The binder covers a mostly hydrophobic patch on a bacterial STAS domain-containing protein: a short helix bearing prolines, alanines and a tyrosine, flanked by loops that offer backbone groups for hydrogen bonding. A 93-residue minibinder, it meets this surface with its first helix and a loop near its C-terminus.

Target sequence: MITGMHLTPIGEGNVLLEPGEGLDASDPDAYLVEMIDRLQQLSARRLIYDLKSIPLIDTLYYEWLLSVNSMCQIAGIEMVVVNIRPPVAYNLALMIKETPPFGCALDVDGAREGNYTSRADFSS

Starting binder: NNNFLNQVWLAVFLFLIRYLIALAEGDEEEMERLAEEAGVIEEELDEETGKFTAYFEENGIEFKATLYLPSDFDYEDITPESWYDVEIEVEEV

Predicted structure:
Amino acid sequence: MITGMHLTPIGEGNVLLEPGEGLDASDPDAYLVEMIDRLQQLSARRLIYDLKSIPLIDTLYYEWLLSVNSMCQIAGIEMVVVNIRPPVAYNLALMIKETPPFGCALDVDGAREGNYTSRADFSS
Amino acid sequence: NNNFLNQVWLAVFLFLIRYLIALAEGDEEEMERLAEEAGVIEEELDEETGKFTAYFEENGIEFKATLYLPSDFDYEDITPESWYDVEIEVEEV
């Protein structure tokens, strides 16, 4: 068990990550190696990062999401973020000027079906 | 009919939020840039009902996105807390 998150295999290579109490986004190295080891033990092909319980994010948390995505890419795992609440979307709108490098889907079902855009840009 | 919507919803949501902020600031240059970048056909804000609607066309698919703003939404003081009771709908037209 990794402090501050729950990893639940939900089939077809999908692993659901539910952030919880005690996750310290300011020290990503403390979590990333163990998290990737666990994901590889589960034979994960996709990590679904569920933000349903997260009412607000800041730049440190966004950088944590970027770090998770980078480690997933190195390990051949696709990361998709789901259940972004309106206050979180507002914080993202202020913090970023580009589409996030990880996938974003409306909900878990959308992420499982591969219905998301990881690097698409409306401006193309 | 949900596949395309799942692919675009975050970008649409970010657009609606950024456009509303630009509108509140009176920044017409930013509003034009955002609408062009997002491929917006038409947009409408009804301040009495708090309904902000934008229409998009992408890859031959028309869709509508609507923000439902609460009656106490303060356009002159937008903070993270302003968004707790906001709802969004995205649907194919």

All structures and outcomes here are computed predictions of the interface, not measurements. Each step is compared with the baseline, the best design so far, and its substitutions carry forward only if it improves on that design. Residues belong to the binder unless marked as the target's.

What happens with N3→A and E37→D? N3, in the first helix, hydrogen-bonds to target N115, while E37, in the second, has no lasting contact.

Prediction: The modelled interface is about the same, so the baseline stays. A3 only grazes target N115, suggesting that the bond is dispensable.

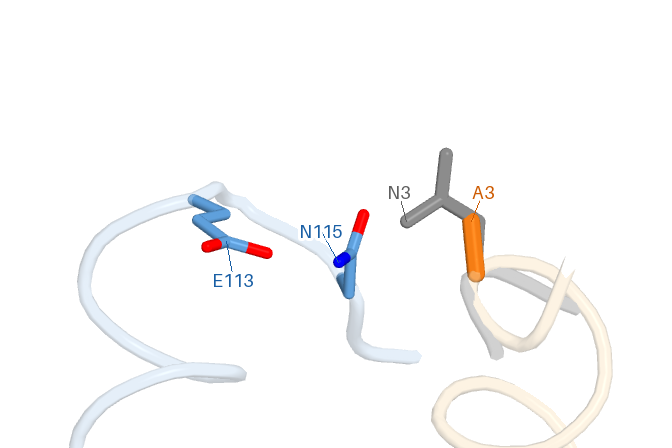
N3→A near target E113 and N115, with the old side chain gray, the new one orange and target residues blue. Here and below, any dashes link polar atoms that lie close in one sampled model; the text follows the consensus of the predictions, so the two can differ.

How does F13→M fare? In the first helix, F13 rests against target P86 and A89.

Prediction: The modelled interface improves, and M13 is kept. It touches target I84 and A89, while binder I88 gains contact with target P86. A flexible chain may fit here more easily than a rigid ring.

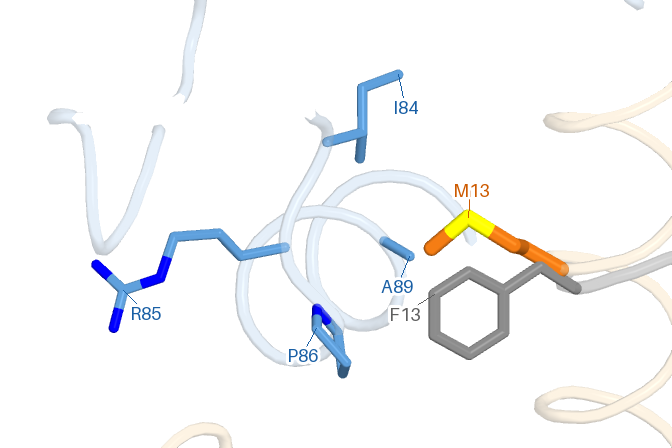
F13→M beside target I84, P86 and A89.

What about N6→L? Early in the first helix, N6 touches target A105 and G110 and hydrogen-bonds to the backbone of target L106.

Prediction: The modelled interface deteriorates sharply, and the binder cannot be placed reliably. Leucine's branched, nonpolar side chain may be ill suited to lying against the target's backbone.

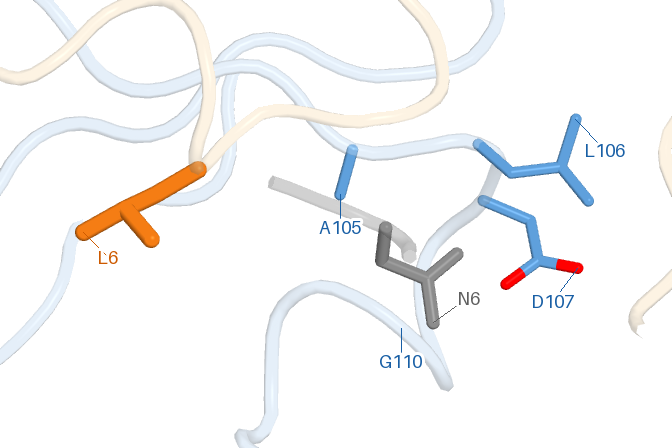
N6→L, overlaid on the earlier pose, near target A105, L106 and G110.

What do L10→F, P80→A and W83→F do together? L10, in the first helix, contacts target P100 and C104. In the loop, P80 meets target L56 and Y90, and W83 covers target P86, P87 and Y90.

Prediction: The modelled interface improves, so all three carry forward. F10 adds target I84 and L92, plausibly filling a hydrophobic hollow, though its contribution is not isolated. A80 retains target Y90, and F83 keeps tryptophan's partners. N6 loses its backbone bond, so that bond alone probably does not explain the previous step.

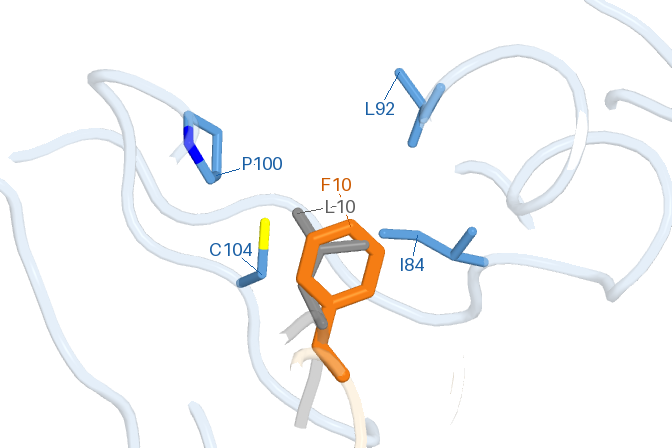
L10→F among target I84, L92, P100 and C104.

What follows from I17→R, I78→L and E81→D? I17, in the first helix, lies against target A89 and Y90. In the loop, I78 touches target Y90 and hydrogen-bonds to it through its own backbone, while E81 grazes target L56.

Prediction: There is a large deterioration in the modelled interface, with no dependable binding pose. Putting arginine's charge on a hydrophobic surface is a likely cause.

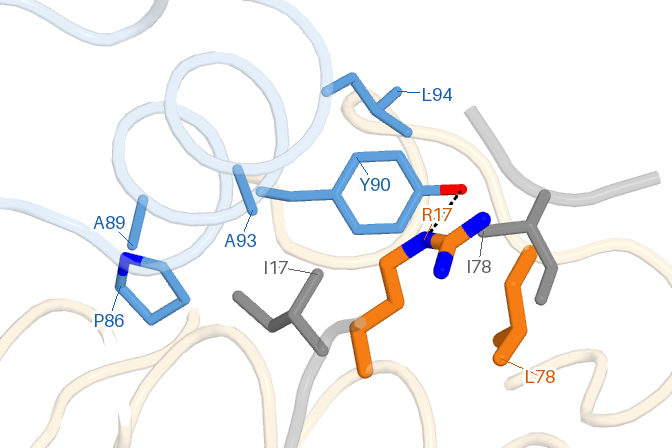
I17→R and I78→L near target A89, Y90 and A93.

How about Q7→K with M13→L? In the first helix, Q7 touches target N115, and M13 now contacts target I84, P86 and A89.

Prediction: The pair improves the modelled interface and joins the baseline. K7 reaches target Y116 as well as N115, perhaps by laying its long chain along the ring. L13 touches only target A89, so its contacts do not explain the gain.

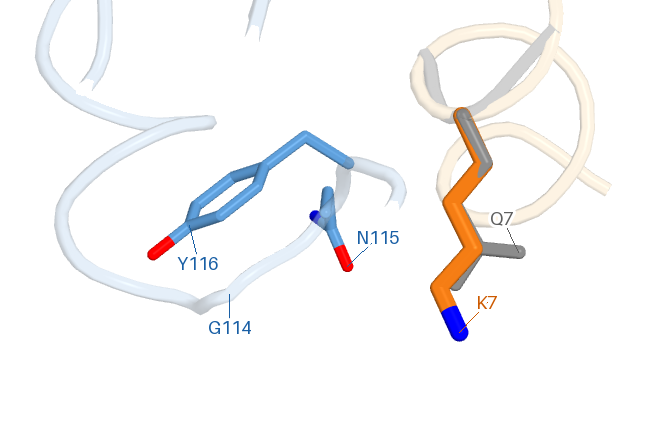
Q7→K beside target G114, N115 and Y116.

What comes of N1→S, N2→L, T53→I and I88→L? The first two sit at the N-terminus and the others in strands, none currently in steady contact with the target.

Prediction: The modelled interface improves, and all four are kept. The new residues make no steady contact either, leaving the result unexplained.

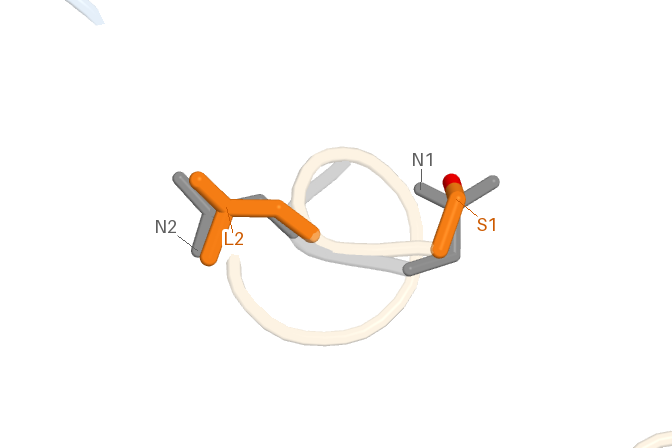
N1→S and N2→L, with no target residue close enough to draw.

Where do N3→K, L13→W and R18→P lead? N3 hydrogen-bonds to target N115, and L13 touches target A89. Further along that helix, R18 hydrogen-bonds to the backbone of target I96 and E98.

Prediction: The modelled interface deteriorates greatly. W13 adds target P86, but K3 loses the hydrogen bond and P18 has no steady contact. Proline cannot replace arginine's bonds and may distort the helix, while tryptophan may crowd its site.

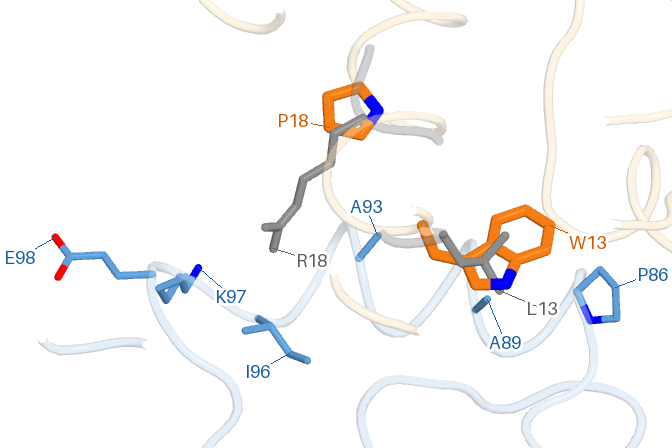
L13→W and R18→P near target P86, A89, I96 and E98.

What is the effect of A11→P, Y84→N and V90→L? A11, in the first helix, and V90, in a strand, have no steady contact. Loop residue Y84 brushes target P87.

Prediction: All three enter the baseline, because the modelled interface improves. P11 meets target T117 and F122, K7 gains backbone hydrogen bonds with target T117, and A80 reaches target P87. N84 and L90 add no contacts. Proline may adjust the helix to suit this target loop.

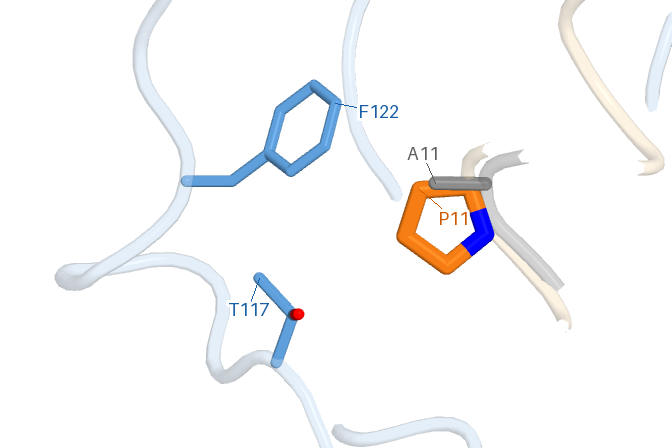
A11→P beside target T117 and F122.

What if I17→R, R18→Q and I78→V are combined? I17 touches target A89 and Y90, R18 bonds to the backbone of target I96 and E98, and I78 holds target Y90.

Prediction: The modelled interface deteriorates severely, leaving the binder's placement uncertain. Both variants carrying R17 end this way, which points to the charge without isolating it.

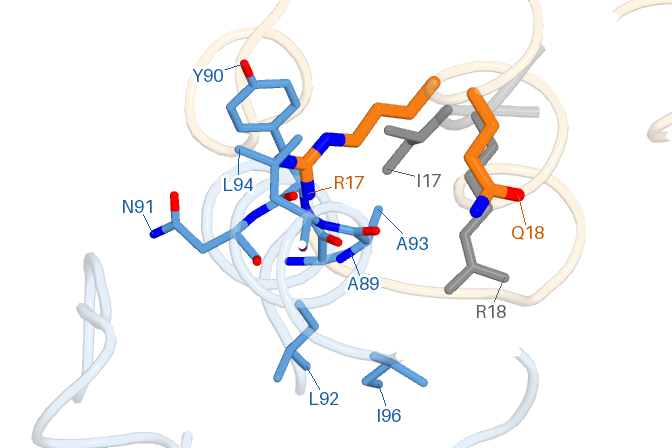
I17→R and R18→Q, overlaid on the earlier pose, near target A89, Y90, A93 and I96.

How does the loop respond to A80→M and F83→W? Both existing residues touch target P87 and Y90, and F83 also meets target P86.

Prediction: The modelled interface deteriorates. M80 adds target L56 and W83 keeps the same partners, but K7 and R18 each lose a hydrogen bond to the target's backbone. Extra bulk may nudge the binder out of position.

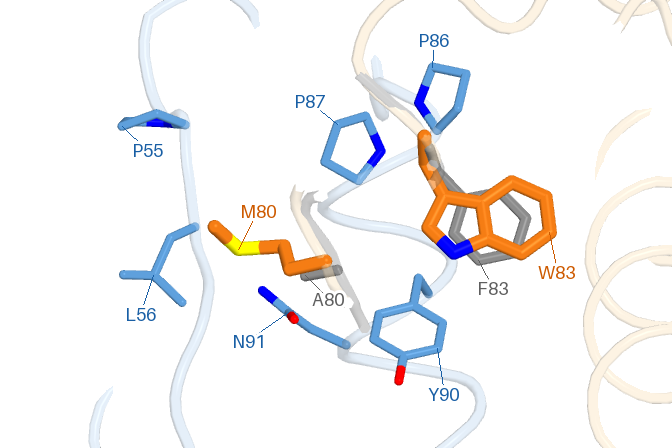
A80→M and F83→W near target L56, P86, P87 and Y90.

What about R18→K, R33→E and F83→M? R18 bonds to the backbone of target I96 and E98, and F83 covers target P86, P87 and Y90. R33, in the second helix, has no steady contact.

Prediction: Here the modelled interface deteriorates. K18 bonds to the backbone of target I96 and K97, and M83 keeps phenylalanine's partners. The shifted bonds, the lost ring or the reversed charge could each be responsible.

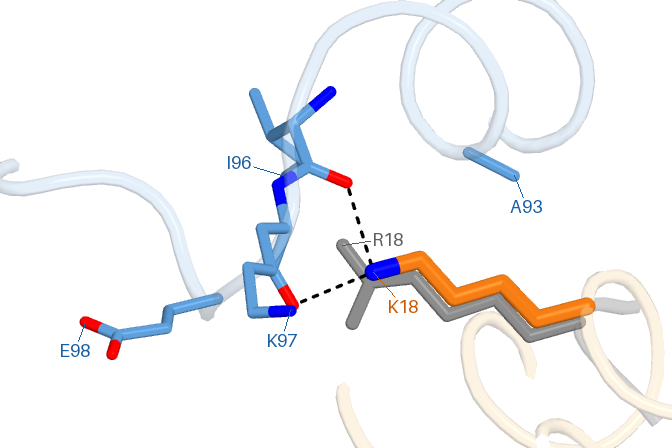
R18→K beside target A93, I96, K97 and E98.

What do R18→P and T79→S bring? R18 bonds to the backbone of target I96 and E98, while loop residue T79 skims target Y90.

Prediction: The modelled interface deteriorates steeply. P18 touches only target A93, whereas S79 behaves much like threonine. The lost hydrogen bonds, perhaps with helix strain, are the likelier cause.

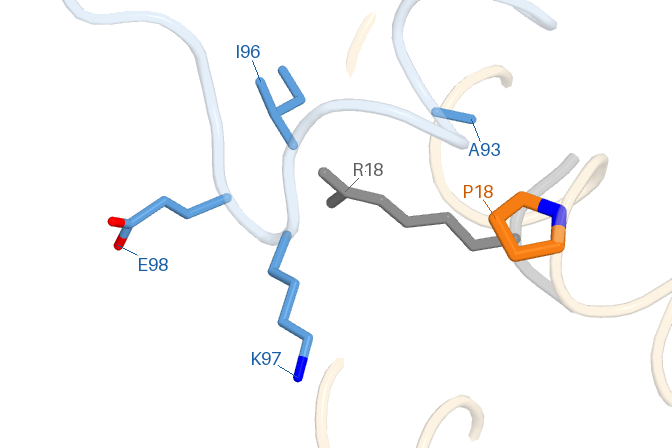
R18→P near target A93, I96 and E98.

How do R18→V and A80→W fare? R18 has those same backbone bonds, and A80 sits against target P87 and Y90.

Prediction: The modelled interface deteriorates by a wide margin. V18 scarcely reaches target A93, and W80 trades target P87 for L56. Valine's side chain cannot hydrogen-bond, and tryptophan may be too large for the loop site.

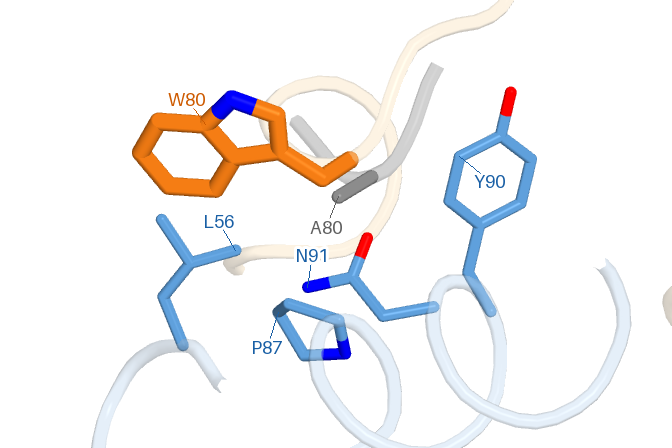
A80→W near target L56, P87 and Y90.

What happens with V8→F, W9→H and E37→D? In the first helix, V8 grazes target T117 and W9 rests on target L106. E37 has no steady contact.

Prediction: The modelled interface improves, making this the baseline. H9 keeps target L106, F8 has no steady contact, and D37 sits near the like-charged target E98. These contacts do not explain the gain, though the smaller, more polar histidine may suit the interface's edge.

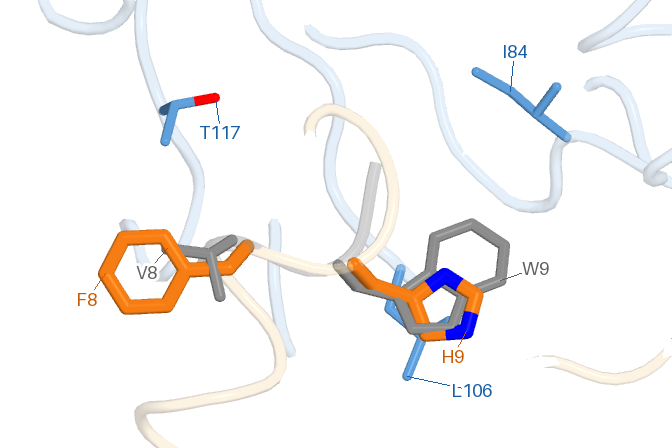
W9→H and V8→F near target I84, L106 and T117.

What does F4→I do? Near the start of the first helix, F4 makes only glancing contact with target N115.

Prediction: The modelled interface is essentially unchanged, and F4 stays. I4 is just as peripheral, which probably explains the tolerance.

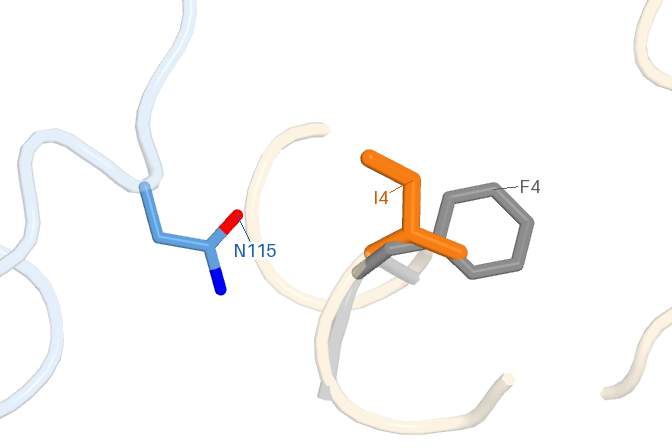
F4→I beside target N115.

What results from R18→H, I21→M, R33→M and E81→K? R18 bonds to the backbone of target I96 and E98, and I21, a turn further on, touches target Y90. R33 now forms a salt bridge with target E98, and E81 brushes target L56.

Prediction: The modelled interface holds about level, so none is adopted. H18 bonds to the backbone of target A93 and I96, M21 keeps target Y90, and M33 and K81 have no steady contact. Histidine seems able to stand in as a hydrogen-bond donor, and the salt bridge appears dispensable.

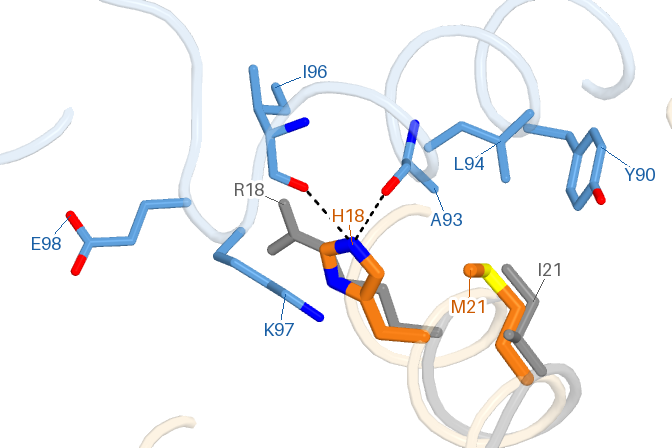
R18→H and I21→M near target Y90, A93, I96 and K97.

How about F4→D, P11→W and T79→L? In the current baseline, these residues only graze target N115, T117 and Y90, respectively.

Prediction: The modelled interface deteriorates, even though W11 meets target F122 and the backbone of L79 bonds to target Y90. D4 remains peripheral. F10 loses target A89 and R33 its salt bridge, hinting at a shifted pose, but the cause is unclear.

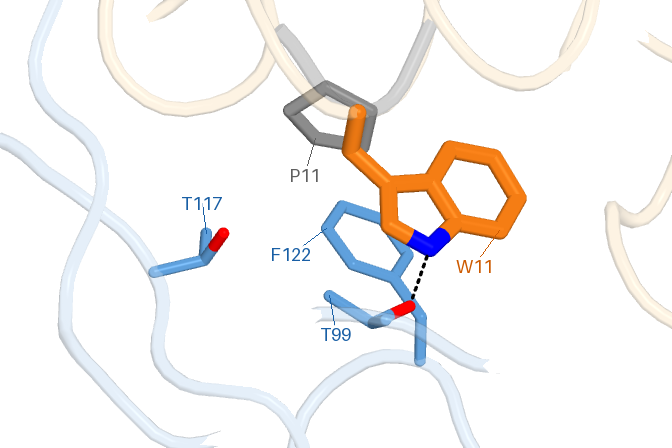
P11→W near target T99, T117 and F122.

What follows from L13→E and I17→V? Both existing residues touch target A89, and I17 also meets target Y90.

Prediction: The modelled interface deteriorates heavily. E13 still lies against target A89, while V17 keeps only target Y90. Burying a charge on a nonpolar surface is probably costly, and the shorter valine may leave a gap.

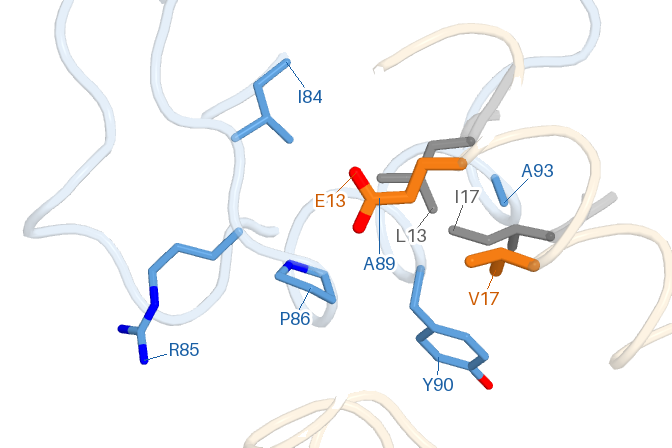
I17→V and L13→E near target P86, A89 and Y90.

The best design overall is the baseline set by V8→F, W9→H and E37→D. Its interface is confidently predicted and, as modelled, far better than the starting one.

Final binder: SLNFLNKFHFPVLLFLIRYLIALAEGDEEEMERLAEDAGVIEEELDEETGKFIAYFEENGIEFKATLYLPSDFDYEDITAESFNDVELELEEV

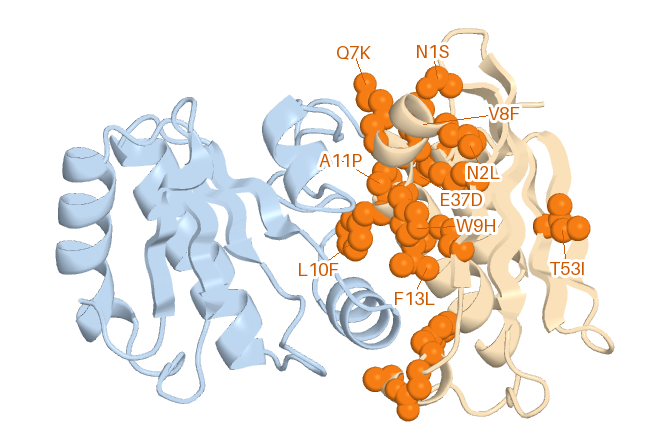
The final complex, with the target pale blue, the binder pale orange and side chains that differ from the start as orange spheres.

The predictions favor a hydrophobic stripe along the binder's first helix. F10 sits among target I84, A89, L92, I96, P100 and C104, while the medium-sized L13, L14, I17 and I21 cover target A89, Y90 and A93. Polar residues flank the stripe: N6 beside target L106, K7 against target N115 and Y116, and a hydrogen-bond donor at position 18, arginine or possibly histidine, reaching the backbone around target I96. In the loop, I78, a small A80 and an aromatic F83 enclose target Y90 and the nearby prolines.

The same predictions argue against leucine at position 6 and, from combined substitutions, against charge at 13 or 17, proline or valine at 18, and added bulk at 80 and 83. They favor nonpolar side chains sized to fit the target's helix, with hydrogen bonds kept to the loop just beyond it.